Student: The target is a DUF4936 domain-containing protein from Oxalobacteraceae, and its site spans several strands and a neighboring helical surface.

Target sequence: MDLYIYYRVRAQHANTLLGKLRALQLVLQAQHGVRPGLKRRPIEKDGLQTWMEIYEHLAPEAADHFLQALASAGAAAGIDTLIDGERHVERFEDVAVCA

Starting nanobody: EVQLVESGGGLVQPGGSLRLSCAASGFDFDFYDIIHWVRRAPGKGEELVARIRLFSGRTYYADSVKGRFTISADISKNTAYLQMNSLRVEDTAVYYCARGSETITAASYRQYIEHWGQGTLVTVSS

Predicted starting complex, target first:
């Protein structure tokens, strides 16, 4: 299972947030065995960027526990103050190999 | 007033088609919204019929409607749609649209429905 976490970031906060997210994602990788990623949309509007955190290779039953850990780690790292609004979650499941 | 308004319900023969609309009023749909269509048939519980996530465009359909119904949305018009084709008598129900969210805020993870529409009746009868 993969988790996509998306939100808006004011351009002035982008560099600070990037540093914090890179550090946070290394810790989460070590603790939970996820493969982290970070992307943003190439189009910026009104000084707002759309960012997406990616966390791959979760067991489906671990997803809720991981999301709570992600929320707690983000709050502890102070990333909530750098993000415009809430972080939105979307879950992706692997396509079955056999029918 | 903040509300969702469904329209497009009515009486139709089996095999026919209808297009339901769900218009947002008093607020705008945004890139992160999740739109649901839920139906309630007489004497039955609620069934999630279809869902669309506006960010990815990903959809879900109940097995009972796959291949016959299509959910879509047009953010610029603040409207979501349910195209219903090859209608059957068992599709008779009140159809509701609902706006939901799945978010992390502060140190908490949440799933919730913010708004429900009043519903529109679809009757499939020969």
């Amino acid at each position: 299972m993969d988790l996509y976490i998306y939100y808006r970031v004011r351009a002035q906060h982008a560099n600070t947030l990037l540093g914090k997210l890179r550090a946070l994602q290394l810790v989460l990788q070590a603790q939970h065995g996820v493969r982290p990623g970070l992307k943003r949309r190439p189009i910026e509007k009104d000084g707002l960027q759309t960012w997406m955190e990616i966390y791959e290779h979760l067991a489906p039953e671990a997803a809720d526990h991981f999301l709570q850990a992600l929320a707690s780690a983000g709050a502890a790292a102070g990333i909530d103050t750098l993000i415009d609004g809430e972080r939105h979650v979307e879950r992706f499941e692997d396509v079955a190999v056999c029918a | 007033e903040v509300q969702l308004v469904e329209s497009g319900g009515g009486l139709v023969q089996p095999g026919g088609s209808l297009r339901l609309s769900c218009a947002a009023s008093g607020f705008d749909f945004d890139f992160y919204d999740i739109i649901h269509w839920v139906r309630r048939a007489p004497g039955k519980g609620e069934e999630l019929v279809a869902r669309i996530r506006l960010f990815s465009g990903r959809t879900y359909y109940a097995d009972s409607v796959k291949g016959r119904f299509t959910i879509s949305a047009d953010i610029s018009k603040n409207t979501a749609y349910l195209q219903m084709n090859s209608l059957r008598v068992e599709d008779t129900a009140v159809y509701y649209c609902a706006r939901g969210s799945e978010t992390i805020t502060a140190a908490s993870y949440r799933q919730y429905i913010e708004h429900w529409g009043q519903g529109t009746l679809v009757t499939v009868s020969s």

How are variants compared?

Tutor: Structures, and whether binding rises, falls or holds, are computed rather than measured. Each variant is built from and compared with the best design so far. Substitutions are in the nanobody; the residues they contact are the target's.

Student: What about phenylalanine 31 to glutamate, tyrosine 32 to phenylalanine, alanine 107 to glycine and serine 108 to valine?

Tutor: Originally, position 31 rests against Tyr6, Tyr7, Arg8 and Thr50, and 32 against Tyr6 and His88; the others graze the helix around Ala71. Computed binding goes up sharply, and all four are kept. The glutamate forms salt bridges with Arg8 and Arg41, the new phenylalanine adds Tyr7 and Arg8, and the glycine backbone hydrogen-bonds to Gln68 and Asp80. Charge pairing and a closer fit may both contribute.

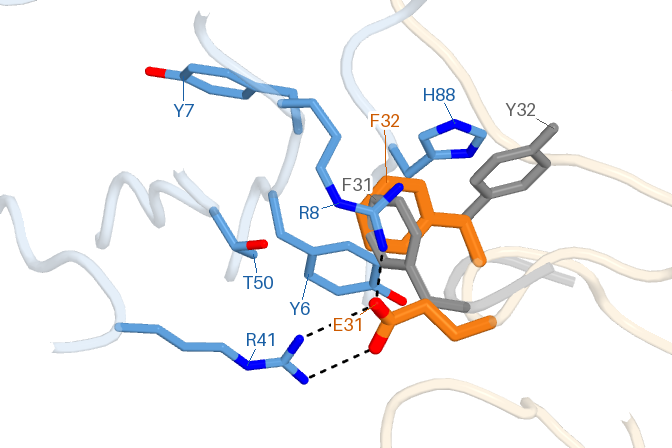
Tyrosine 32 to phenylalanine and phenylalanine 31 to glutamate (old gray, new orange) near target Tyr6, Arg8 and Arg41 (blue). Here and below, any dashes link polar atoms that lie close in one sampled model; the discussion ignores those that don't recur across predictions.

Student: Arginine 58 to asparagine and threonine 103 to valine?

Tutor: The arginine contacts Glu90, Arg91 and Phe92; the threonine, Glu86 and His88. This variant ranks better and becomes the best design so far. Asparagine hydrogen-bonds to Glu90, while valine keeps threonine's partners. The contacts don't readily explain the gain.

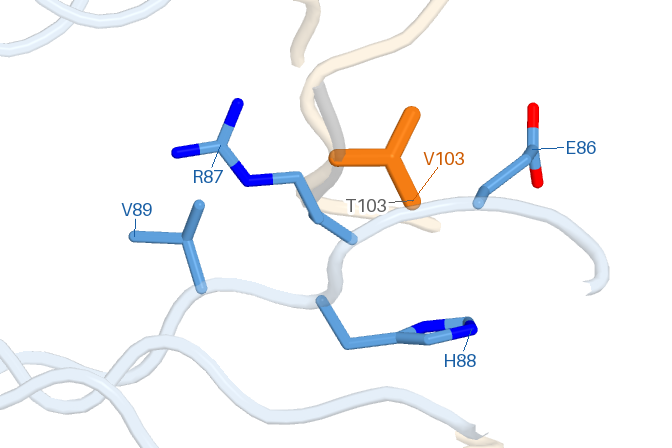
Threonine 103 to valine, near target Glu86 and His88.

Student: Phenylalanine 32 to tyrosine and arginine 53 to histidine?

Tutor: The phenylalanine nestles among Tyr6, Tyr7, Arg8, Thr50 and His88; the arginine touches Glu90 and hydrogen-bonds to Val89's backbone. The predicted effect is strongly negative. Tyrosine loses Tyr7 and Thr50, and histidine loses the hydrogen bond; either could matter.

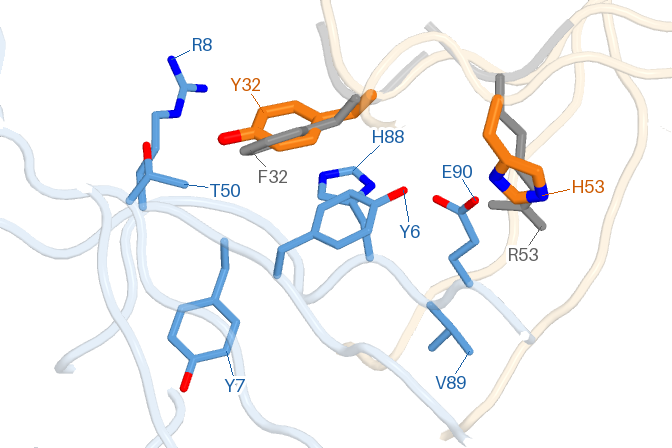
Phenylalanine 32 to tyrosine and arginine 53 to histidine, near target Tyr7 and Val89.

Student: Phenylalanine 55 to valine, valine 103 to tryptophan, glycine 107 to tyrosine and valine 108 to threonine?

Tutor: Position 55 touches Tyr6, 103 touches Glu86 and His88, and the others adjoin Gln68. This ranks far worse, with no reliable binding arrangement. The added rings may crowd the interface.

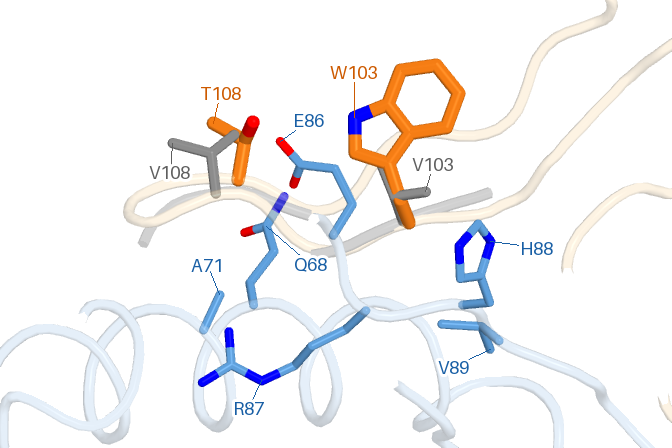
Valine 103 to tryptophan and valine 108 to threonine, near target His88 and Gln68.

Student: Aspartate 28 to threonine and glutamate 102 to asparagine?

Tutor: The aspartate has no stable partner; the glutamate pairs backbones with Val89 and charges with Arg91. Computed binding is essentially unchanged, and neither is kept. Asparagine retains only the backbone bond, suggesting the salt bridge is dispensable.

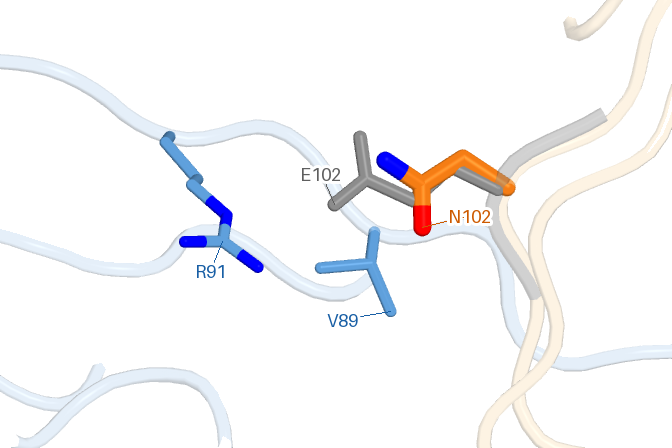
Glutamate 102 to asparagine, near target Val89 and Arg91.

Student: Glutamate 31 to arginine, glutamate 102 to aspartate, isoleucine 104 to leucine and tyrosine 109 to proline?

Tutor: Position 31 pairs with Arg8 and Arg41, 102 and 109 bond to Arg91, and 104 sits among Leu70, Ala71, Arg87 and Val89. The variant is predicted to bind more weakly. Leucine adds Ile5, but both Arg91 bonds vanish, and the new arginine probably repels Arg41.

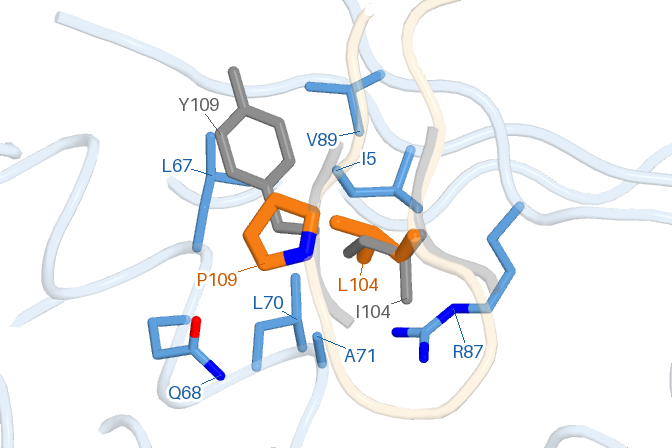
Isoleucine 104 to leucine and tyrosine 109 to proline, near target Leu67 and Val89.

Student: Phenylalanine 32 to tyrosine with isoleucine 104 to leucine?

Tutor: These occupy the patches around Tyr7 and Leu70, respectively. Computed binding goes down. Leucine adds Ile5 and Leu67, but tyrosine again loses Tyr7 and Thr50, perhaps because its hydroxyl fits poorly.

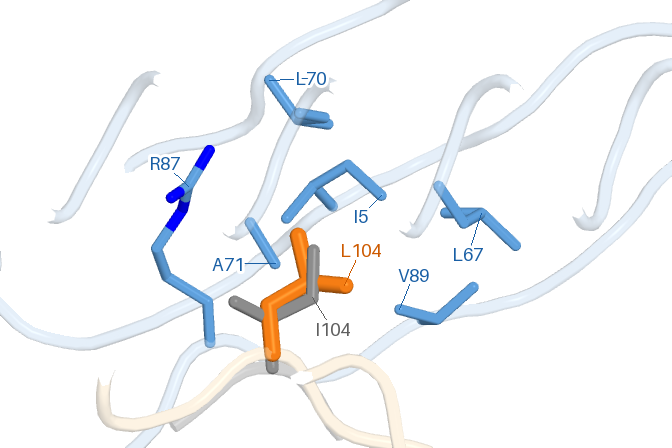
Isoleucine 104 to leucine, near target Ile5, Leu67 and Leu70.

Student: Aspartate 30 to glycine, arginine 53 to tryptophan, serine 56 to asparagine and tyrosine 112 to tryptophan?

Tutor: The first three bond to Arg8, Val89 and Glu90, respectively; the tyrosine brushes Glu86. The set is predicted to impair binding severely. The nanobody's placement becomes uncertain, possibly through lost polar bonds and added bulk.

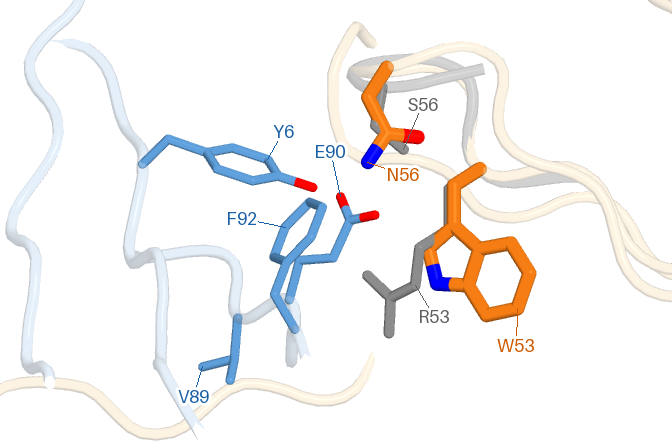
Arginine 53 to tryptophan and serine 56 to asparagine, overlaid on the earlier pose near target Glu90.

Student: Phenylalanine 32 to asparagine and isoleucine 104 to threonine?

Tutor: Both provide nonpolar packing, around Tyr7 and Leu70. Computed binding drops steeply. Asparagine hydrogen-bonds to His88 but loses Tyr7, Arg8 and Thr50; threonine keeps the backbone pairing with Arg87 but loses Leu70. Polar bonds apparently cannot replace that packing.

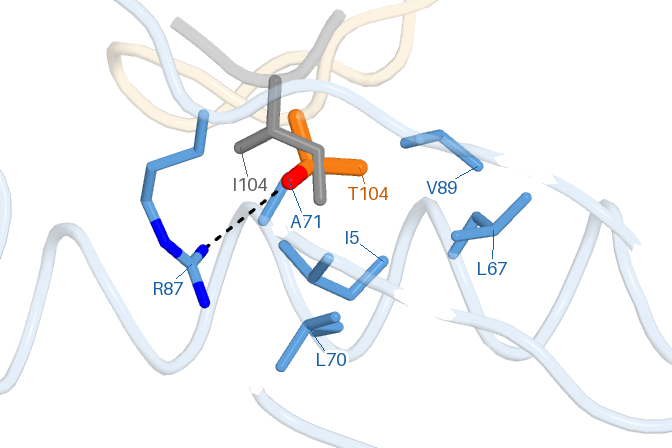
Isoleucine 104 to threonine, near target Leu70 and Arg87.

Student: Phenylalanine 32 to tyrosine with glutamate 102 to asparagine?

Tutor: The ring's partners include Tyr7 and Thr50; the glutamate's, Arg91. This ranks much worse, and those contacts disappear. Since the asparagine was tolerated earlier, tyrosine is the likelier cause.

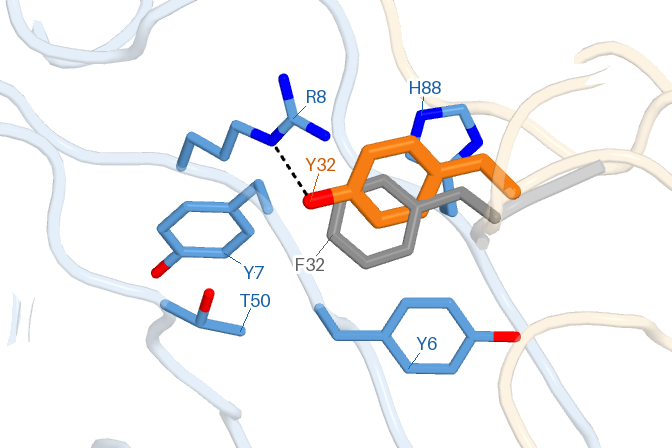
Phenylalanine 32 to tyrosine, near target Tyr7 and Thr50.

Student: Aspartate 30 to tyrosine, valine 103 to histidine, isoleucine 104 to asparagine and valine 108 to histidine?

Tutor: In order, they meet Arg8, His88, Leu70 and, faintly, Ala71. The predicted effect is heavily negative. No convincing complex emerges, plausibly because a salt bridge and nonpolar packing are removed together.

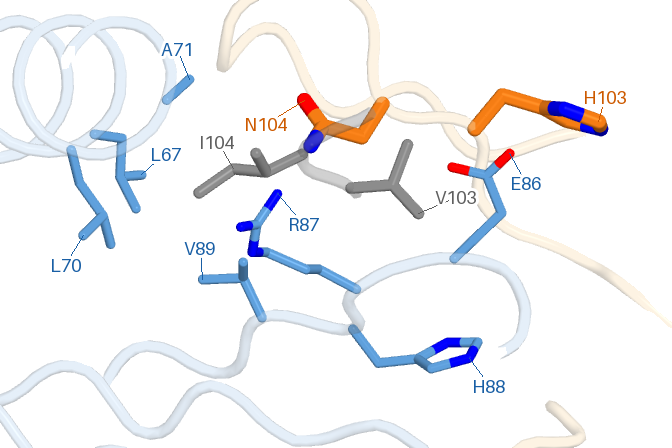
Isoleucine 104 to asparagine and valine 103 to histidine, near target Leu70 and His88.

Student: Phenylalanine 55 to glutamate, glycine 107 to leucine, valine 108 to histidine and tyrosine 109 to aspartate?

Tutor: Position 55 touches Tyr6, 107 and 108 adjoin Gln68, and 109 lies against Leu67 and Val89. Predicted binding is far weaker, with no dependable geometry. Acids are probably poor replacements for packed rings.

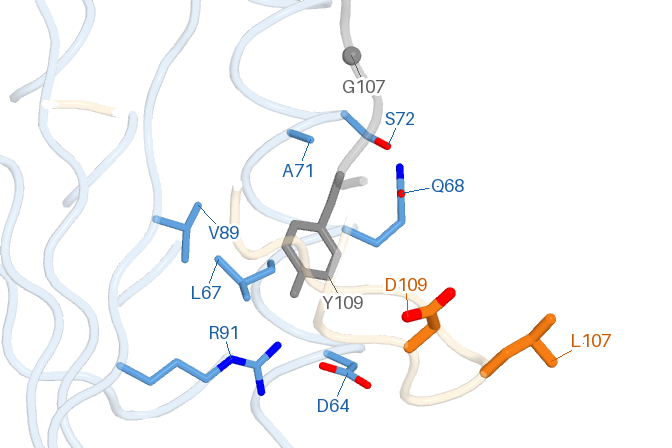
Tyrosine 109 to aspartate and glycine 107 to leucine, overlaid on the earlier pose near target Leu67 and Gln68.

Student: Phenylalanine 32 to glutamine, glutamate 102 to leucine, threonine 105 to tyrosine and tyrosine 112 to histidine?

Tutor: Position 32 fills the Tyr7 patch, 102 bonds to Val89 and Arg91, and the others border Glu86. This variant ranks far worse and cannot be placed reliably. Losing the ring at 32 may contribute.

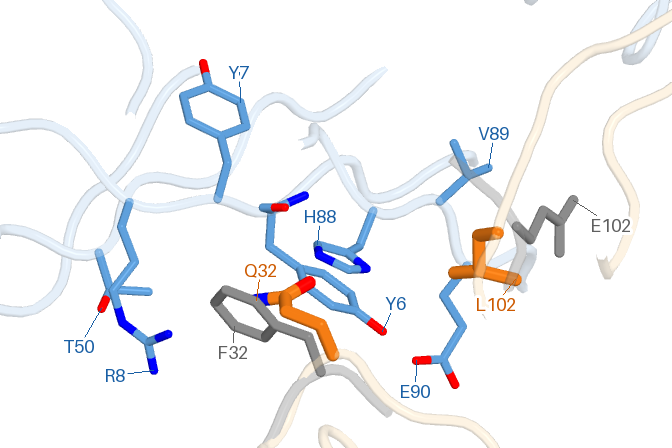
Phenylalanine 32 to glutamine and glutamate 102 to leucine, overlaid on the earlier pose near target Tyr7 and Val89.

Student: Glutamate 31 to tryptophan, phenylalanine 55 to isoleucine, serine 56 to asparagine and threonine 105 to tyrosine?

Tutor: The glutamate engages Arg8 and Arg41; the others meet Tyr6, Glu90 and Glu86, respectively. Computed binding falls sharply. The new contacts are uncertain, though lost charge pairing is one plausible cause.

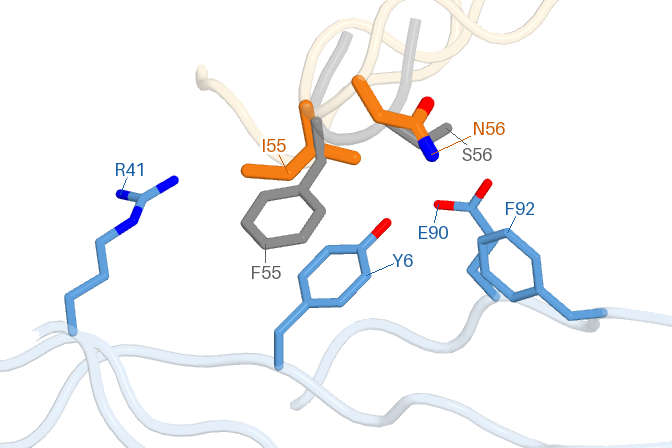
Phenylalanine 55 to isoleucine and serine 56 to asparagine, overlaid on the earlier pose near target Tyr6 and Glu90.

Student: Aspartate 30 to glutamine and valine 103 to histidine?

Tutor: The aspartate pairs with Arg8; the valine leans on Glu86 and His88. These are predicted to impair binding greatly. Glutamine finds no lasting partner, histidine loses His88, and binder Glu31 and Phe32 shed contacts, suggesting that their loop loosens.

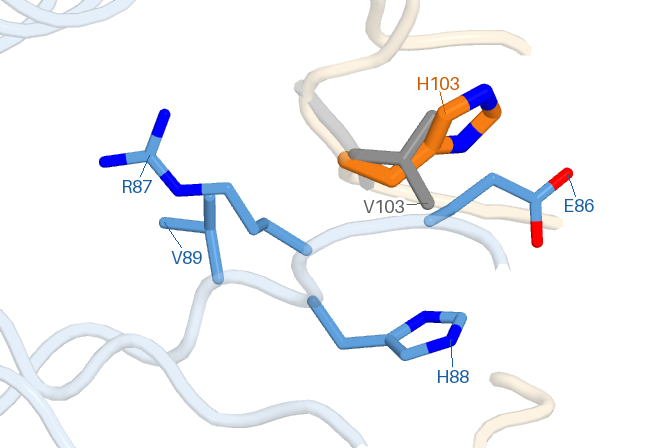
Valine 103 to histidine, near target Glu86 and His88.

Student: Arginine 53 to glutamate, valine 103 to methionine, glycine 107 to isoleucine and valine 108 to isoleucine?

Tutor: Position 53 contacts Val89 and Glu90, 103 touches His88, and the others adjoin Gln68. The variant ranks much worse, without a trustworthy pose. Glutamate may repel Glu90, and the larger side chains may not fit.

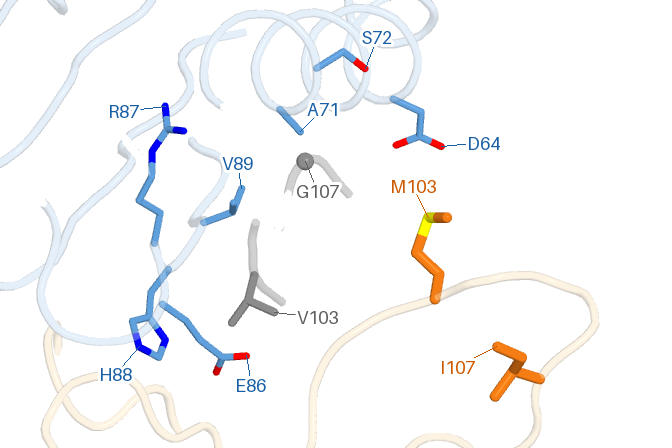
Valine 103 to methionine and glycine 107 to isoleucine, overlaid on the earlier pose near target His88 and Ala71.

Student: Glutamate 31 to phenylalanine, asparagine 58 to arginine, isoleucine 104 to leucine and valine 108 to arginine?

Tutor: Position 31 pairs with Arg8 and Arg41, 58 bonds to Glu90, and the others lie by Ala71. Predicted binding weakens greatly. Position 58 regains its original contacts and leucine adds Ile5 and Leu67, but the lost salt bridges at 31 may outweigh these.

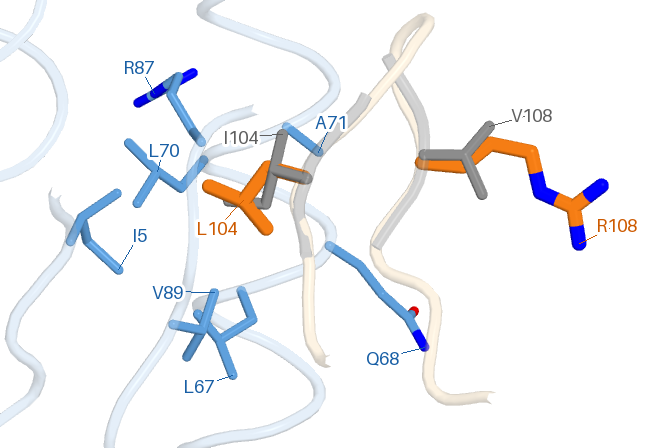
Isoleucine 104 to leucine and valine 108 to arginine, near target Leu67 and Ala71.

Student: Aspartate 30 to glutamate, phenylalanine 32 to tyrosine, glycine 107 to alanine and valine 108 to serine?

Tutor: The first two contact Arg8, the glycine bonds to Gln68 and Asp80, and the valine skims Ala71. The predicted effect is strongly negative. Binder positions 30 to 32 all lose Arg8, and alanine loses Asp80. Even conservative substitutions seem to disturb the fit.

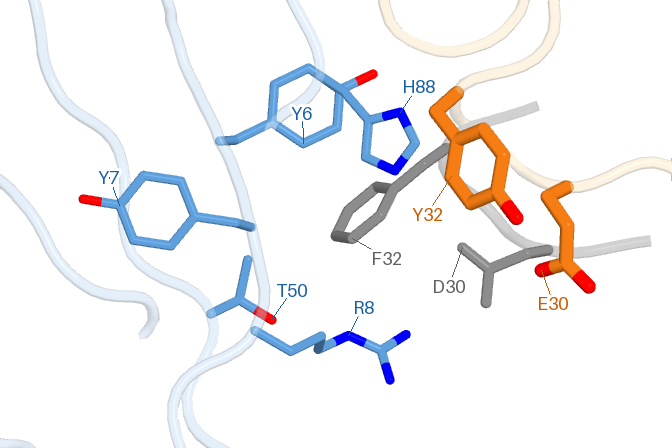
Phenylalanine 32 to tyrosine and aspartate 30 to glutamate, near target Tyr7 and Arg8.

Student: Glutamate 31 to phenylalanine, valine 103 to threonine, isoleucine 104 to leucine and alanine 106 to serine?

Tutor: In order, they meet Arg8 and Arg41, His88, Leu70 and, lightly, Asp80. Computed binding goes far down. Threonine and leucine keep the old partners and serine's backbone bonds to Asp80, but phenylalanine only grazes Arg8, again implicating the lost salt bridges.

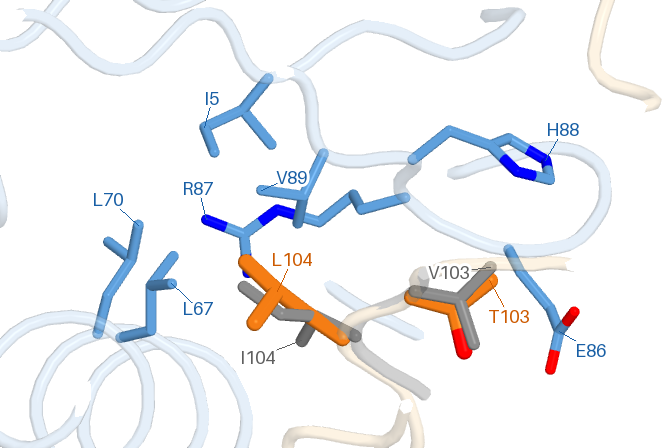
Isoleucine 104 to leucine and valine 103 to threonine, near target Leu70 and His88.

Student: Which design is best overall?

Tutor: The second variant, carrying Glu31, Phe32, Asn58, Val103, Gly107 and Val108. It has a confidently modelled interface and is predicted to bind much more tightly than the start.

Its sequence: EVQLVESGGGLVQPGGSLRLSCAASGFDFDEFDIIHWVRRAPGKGEELVARIRLFSGNTYYADSVKGRFTISADISKNTAYLQMNSLRVEDTAVYYCARGSEVITAGVYRQYIEHWGQGTLVTVSS

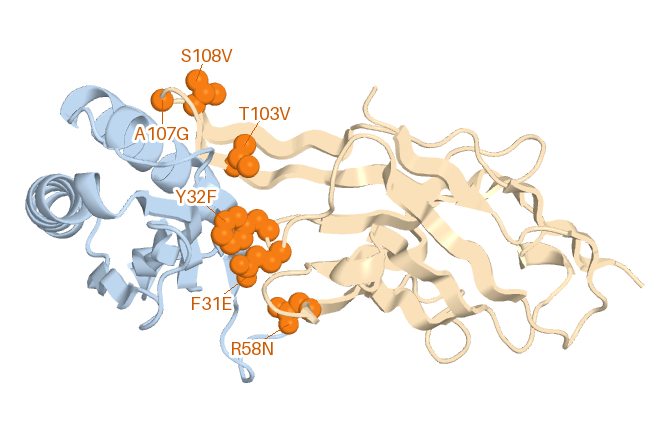
The whole complex, target pale blue and binder pale orange, with side chains that differ from the start as orange spheres.

Student: What does this target want from a binder?

Tutor: The predictions favor acidic binder residues, Asp30 and Glu31, facing the target's Arg8 and Arg41 patch, with phenylalanine at 32 beside target Tyr7. Binder Arg53, Ser56 and Asn58 supply polar side chains around target Glu90. Binder positions 102 and 104 pair backbones with the target's Arg87 to Val89 strand, supported by nonpolar side chains at 103 and 104, and by glycine at 107 and tyrosine at 109 against the helix.

They disfavor losing either acid at 30 or 31, polar groups at 32 or 104, and bulk at 103 or 107. Because substitutions always come in groups, each preference remains an inference.